The target is a 13E12 repeat family protein from Mycobacteriaceae: MTSAMVTRDDVFSVLAELAAAQEKLAALPVDGLSAREVLDVLEVRQQLVWADAAVDHKLVARLGELGPEALGGDKVAKVLSHRLRISAEEARQRVADAEVLGPRRALTGEVLEPVMPHVAAAVAEGRVGPDM

The starting binder is a 64-residue minibinder: SEAEELKKEIKVIIDMLMKILDKIKKALEESPEKGAEELKKNMAIIKSYARILYAALRYLAELQ

Predicted structure:
Amino acid sequence: MTSAMVTRDDVFSVLAELAAAQEKLAALPVDGLSAREVLDVLEVRQQLVWADAAVDHKLVARLGELGPEALGGDKVAKVLSHRLRISAEEARQRVADAEVLGPRRALTGEVLEPVMPHVAAAVAEGRVGPDM
Amino acid sequence: SEAEELKKEIKVIIDMLMKILDKIKKALEESPEKGAEELKKNMAIIKSYARILYAALRYLAELQ
């Protein structure tokens, strides 16, 4: 999706759709799936995990863009650790990932592509992931 | 080509890792304790860059 504009309502609406789809999938029986079909499902789910990392990079980069004042004076990693209940180490890794693979901004405010734009694109497409 | 651009990006992340390793090396020259502190400070970043490097190398292998 390359829309020129995304409202905050669109973001939360899409998130609600994702949660609903996950709930439906979790409720489906898998008794009738062959081994091949189970592996196919696992493969798609793995690709979605990698693509989800691209969303994470964008969101974490947005927090960095907003800066400490928007975060109560705290660094991004500290806020992530506390709000998401993840280790300080994991929070710092997610910040480091976003700094390489997430969108950036110049001091002028111009949006810049990621430090590694082709890797970032591959992650977003679910073709590779930093947790491999 | 995409493979050529990916190789450039791989070199960038390798250079970034080398800069961190140089900082640790310099800290070690002061004392083993300073070396350990610098490593601990940067461990998350090192892990992040190493994982990204591995992913990029695997992707490059798939393009060839």

The site combines a helical stretch of the target, from Glu89 to Leu101, with a short helix and its flanking loops, from Val115 to Met132. On the binder's first helix, Glu9 hydrogen-bonds to target His118 and Val119, while Ile13 rests against target Val100 and Met116. The second helix runs across the site, from target Glu89 to Arg127.

Both the complexes and the binding outcomes drawn from them are computed, not measured. Each design is made from, and compared with, the best one so far, called the parent.

## Design 1: Y54K

What does Y54K do to affinity for the target? It raises predicted affinity greatly, and this design becomes the parent. Tyr54, on the binder's second helix, lies against target Met132, whereas the lysine finds no steady partner. The contacts do not explain the gain, though a positive charge may suit nearby target Asp131.

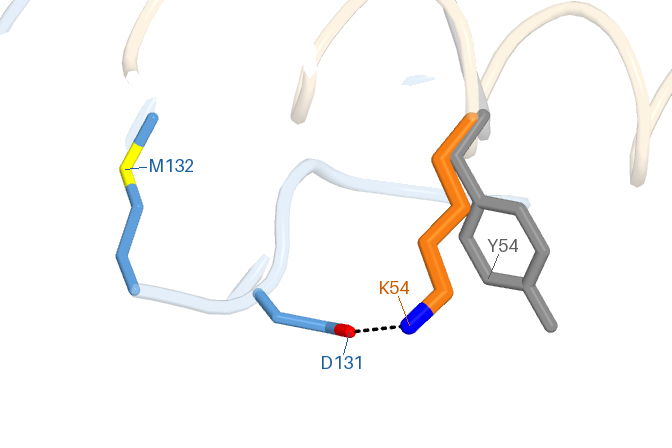
Y54K near target Asp131 and Met132, with the old side chain gray, the new one orange and target residues blue. Each close-up shows one of several predicted models, with close polar atoms joined by dashes; the text follows the consensus of the predictions, so the two can differ.

## Design 2: A56G

If we swap in A56G, does the binder hold on any differently? Not really: predicted binding is about the same, and the parent stays. Binder Ala56 only grazes target Met116 and Val119, and glycine still grazes Val119, so the methyl group seems to contribute little.

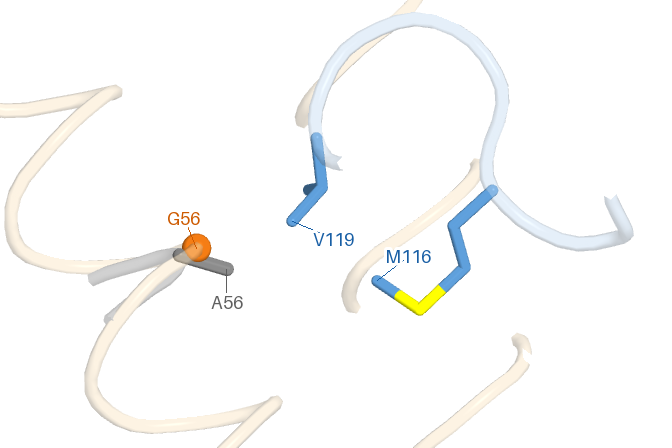
A56G beside target Met116 and Val119.

## Design 3: Y59E

How would you characterise the impact of Y59E on the bound state? The modelled bound state is destabilised, so the tyrosine stays. Late in the second helix, Tyr59 covers target Ala122, Arg127 and Val128 and hydrogen-bonds to Arg127. Glutamate forms a salt bridge with that arginine but loses Val128, suggesting that a charge pair cannot replace the ring's broad surface.

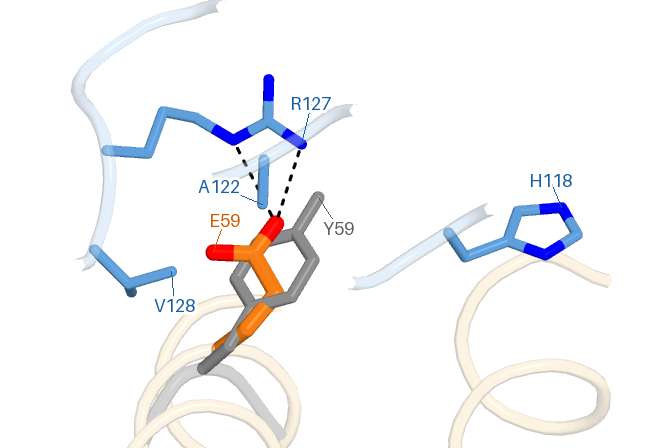
Y59E with target His118, Ala122, Arg127 and Val128.

## Design 4: E9S+I13A

What is the effect of E9S+I13A on binding, in brief? Strongly negative, by prediction, and neither mutation is kept. Binder Glu9 lies along target Met116 to His118, hydrogen-bonding to the His118 side chain and the backbone of His118 and Val119. The shorter serine reaches only Met116, and alanine gives up Ile13's contact with target Val100. Either loss could contribute.

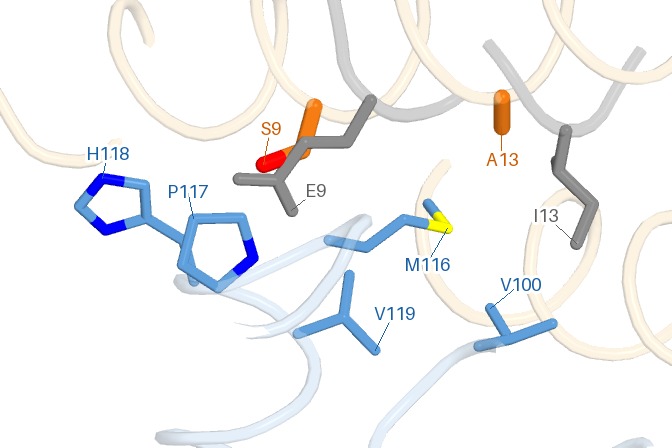
E9S+I13A with target Val100 and Met116 to Val119.

## Design 5: R51N

What does R51N do to affinity? It raises predicted affinity, giving a new parent. In the middle of the second helix, Arg51 hydrogen-bonds to target Gln93 and pairs with Asp97. Asparagine gives up both, stays against target Pro130 and hydrogen-bonds to the backbone of Asp131. A short, neutral amide may fit this loop better.

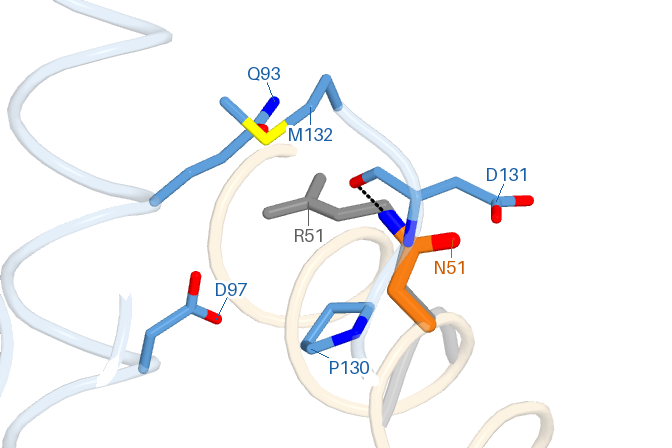
R51N among target Gln93, Asp97, Pro130, Asp131 and Met132.

## Design 6: E5S+E62Q

With E5S+E62Q swapped in, does the binder hold on any differently? Yes, it is predicted to hold on better, and both mutations carry forward. Binder position 5 still meets target His118, and position 62 still skims target Arg127 and Val128. Elsewhere, binder Arg58 gains a salt bridge with target Asp131. Removing two negative charges may help near the site's acidic residues, but neither mutation can be credited alone.

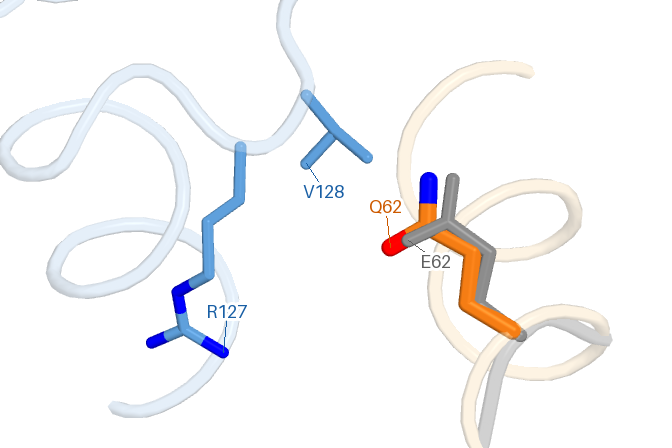
E62Q beside target Arg127 and Val128.

## Design 7: A44G+A55M

How does A44G+A55M affect the bound state? Its predicted stability is essentially unaltered, so the parent stays. Methionine extends binder position 55 from target Gly129 to Pro130 as well, while glycine gives up Ala44's packing against target Arg92 and Gln93. A gain and a loss may cancel, although several other contacts shift too.

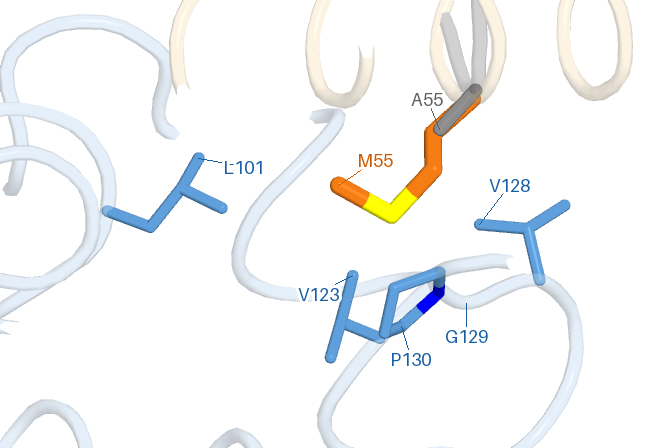
A55M with target Leu101, Val123, Val128, Gly129 and Pro130.

## Design 8: K41E

What is the effect of K41E on binding? Neutral, according to the prediction, and the mutation is dropped. Neither side chain at this second-helix position keeps in contact with the target, which probably explains why reversing the charge matters so little.

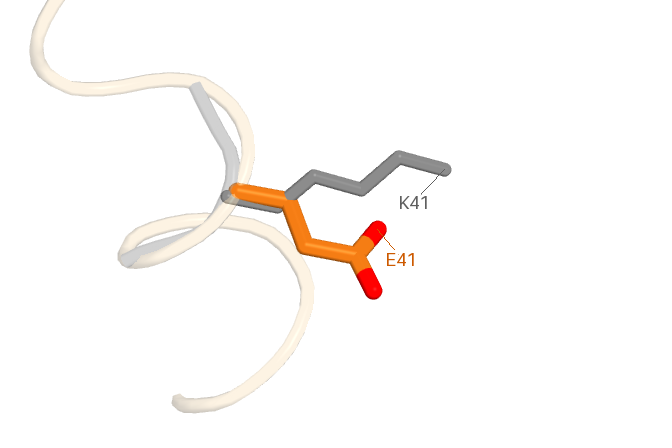
K41E, with no target residue close enough to be drawn.

## Design 9: V12I

What does V12I do to affinity? It leaves predicted affinity about where it is, and the parent is unchanged. On the first helix, valine and isoleucine alike only brush target Val115. Binder Gln62 gains a hydrogen bond to the backbone of target Arg127, without evident benefit.

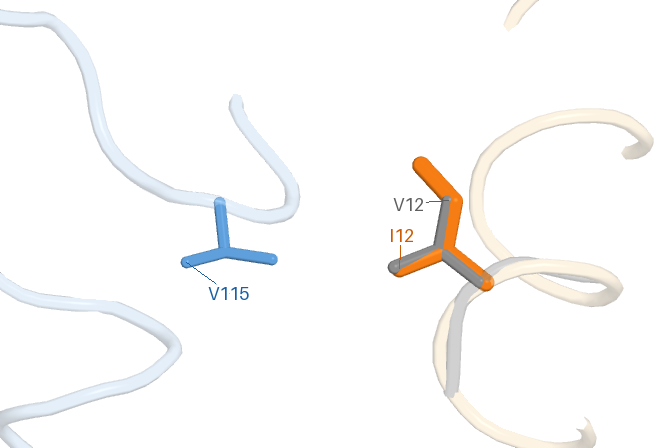
V12I beside target Val115.

## Design 10: S5E+K54Y

If we swap in S5E+K54Y, does the binder's hold change? Yes, its predicted hold is far weaker, and both reversions are discarded. Binder position 5 meets target His118 either way. In this parent, however, Lys54 forms a salt bridge with target Asp131, whereas tyrosine has no lasting contact. Binder Asn51 also loses its packing against Asp131, and Arg58 its salt bridge. Together with design 1, this suggests that lysine supports a polar network around that aspartate.

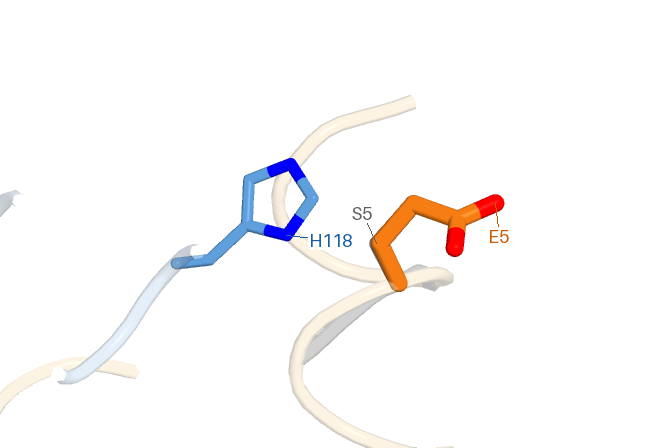
S5E beside target His118.

## Design 11: E9F+N51K

How would you characterise the impact of E9F+N51K on the bound state? It is predicted to be greatly destabilised, and the parent stays. The variant cannot be placed reliably on the target, so its contacts are unknown. Phenylalanine cannot reproduce binder Glu9's hydrogen bonds, and lysine may disturb binder Asn51's fit against target Pro130 and Asp131, but both explanations are inferences.

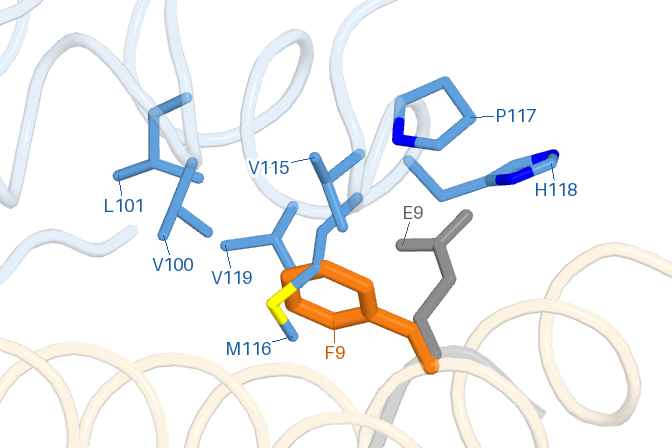
E9F laid onto the parent's pose, near target Val100, Leu101 and Val115 to Val119.

## Design 12: A56W

What is the effect of A56W on binding, in brief? The predicted effect is strongly negative, so alanine stays. Tryptophan presses against target Met116 and Val119, which alanine hardly reaches, but binder Ile13 loses target Val100 and binder Tyr59 loses target Val128. The bulky ring probably wedges the binder out of position.

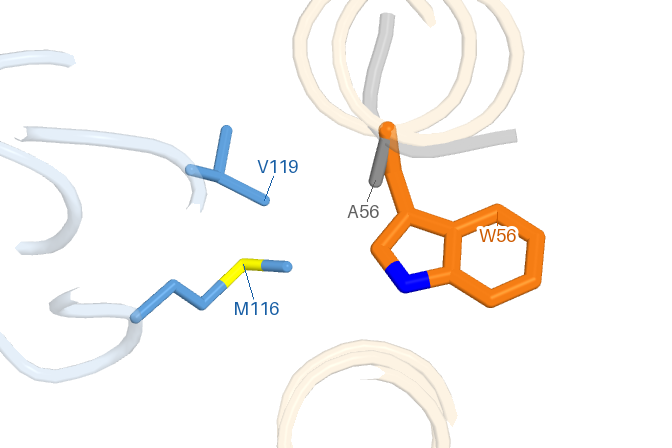
A56W beside target Met116 and Val119.

## Design 13: S5E+I13V

What does S5E+I13V do to affinity? It reduces predicted affinity, and neither mutation is kept. Binder position 5 remains against target His118. Valine, one carbon smaller than Ile13, keeps target Met116 but loses Val100. Thinner hydrophobic packing, the restored negative charge or both may be responsible.

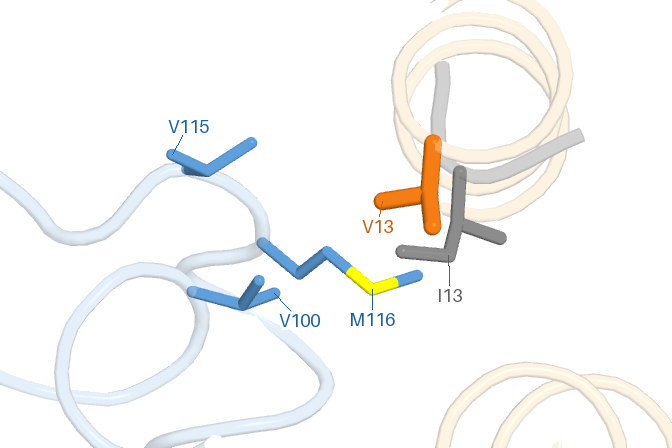
I13V with target Val100, Val115 and Met116.

## Design 14: Y59H+Q62H

Does the Y59H+Q62H variant hold onto the target any differently? Yes, it is expected to hold less well, so the parent stays. Binder His59 keeps the tyrosine's contacts with target Ala122, Arg127 and Val128, including the hydrogen bond, and His62 loses only glancing contacts. These small differences do not clearly explain the decline.

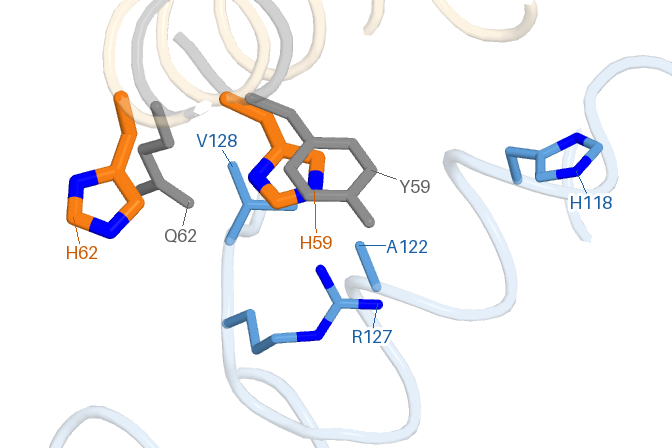
Y59H+Q62H with target His118, Ala122, Arg127 and Val128.

## Design 15: L6V+A55M

How does L6V+A55M affect the bound state? The modelled bound state is stabilised, and this design becomes the parent. Binder Val6 stays at the fringe, near target His118 and Val119. Binder Met55 adds target Val123 and Val128 to alanine's contact with Gly129. Binder Arg58 gains a hydrogen bond to the Gly129 backbone, while Asn51 loses its bond to target Asp131 and its contact with Pro130. The new hydrophobic packing plausibly helps, but A55M brings no net gain in design 7, so the accompanying mutation seems to matter.

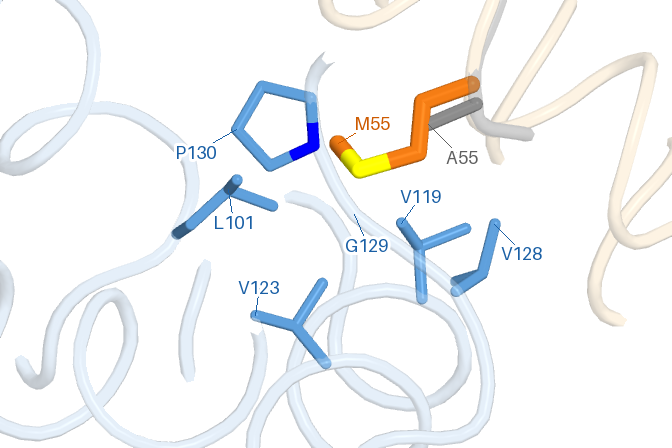
A55M among target Leu101, Val119, Val123 and Val128 to Pro130.

## Design 16: R58Q

What is the effect of R58Q on binding? Neutral, as computed, and the parent stays. Glutamine gives up binder Arg58's bonds to target Gly129 and Asp131 and merely grazes Val128. A new hydrogen bond from binder Gln62 to the backbone of target Arg127 may compensate, or the arginine's bonds may be worth little.

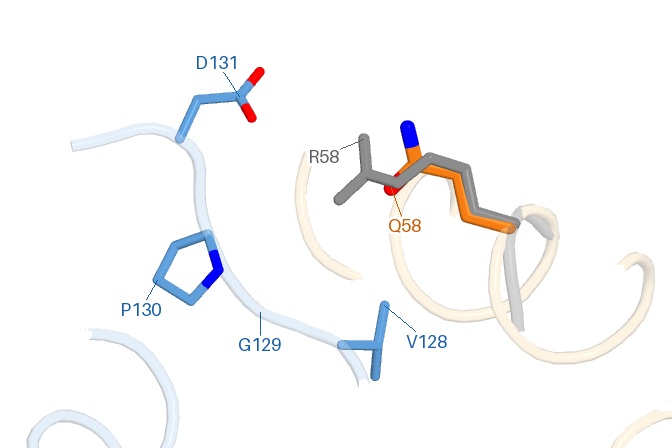
R58Q beside target Val128, Gly129, Pro130 and Asp131.

## Design 17: E9M+I45Q

What does E9M+I45Q do to affinity? It reduces predicted affinity greatly, and both mutations are dropped. Methionine touches target Met116 but makes none of binder Glu9's hydrogen bonds. Binder position 45 stays marginal, skimming target Ala96 and now Glu99. The lost hydrogen bonds are the likelier cause, though the mutations are not tested separately.

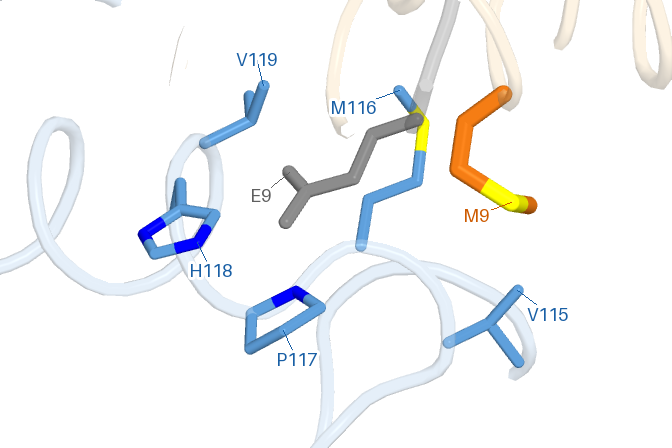
E9M beside target Val115 to Val119.

## What the target wants

The best design overall is design 15, which carries E5S+L6V+R51N+Y54K+A55M+E62Q. It is predicted to bind far better than the starting binder, and its interface is modelled with confidence.

Its sequence is: SEAESVKKEIKVIIDMLMKILDKIKKALEESPEKGAEELKKNMAIIKSYANILKMALRYLAQLQ

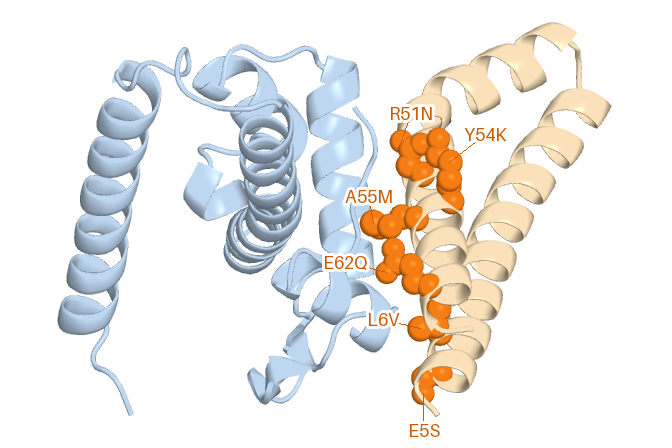
The final complex, with the target pale blue, the binder pale orange and side chains that differ from the start as orange spheres.

On the binder's first helix, the predictions favor glutamate at position 9, where a carboxylate can accept backbone hydrogen bonds at the start of the target's short helix. Every design that replaces it fares far worse, though each also carries a second mutation. Binder Ile13, Tyr49 and Ile52 cover the hydrophobic patch of target Val100, Leu101 and Met116, while binder Lys47 and Ser48 bond to target Glu89 and Asp97. Of these five, only Ile13 is varied, and both designs that shrink it lose ground.

Along the target loop from Arg127 to Asp131, the predictions favor lysine over tyrosine at binder position 54, asparagine over arginine at 51, and tyrosine at 59. They also favor methionine at 55 when paired with Val6, and the neutral pair Ser5 and Gln62 over two glutamates. Binder positions 12, 41 and 58 tolerate the changes tried.

The predictions argue against a bulky side chain at position 56, against trading the Tyr59 ring for a negative charge, and against giving up the hydrogen bonds of Glu9.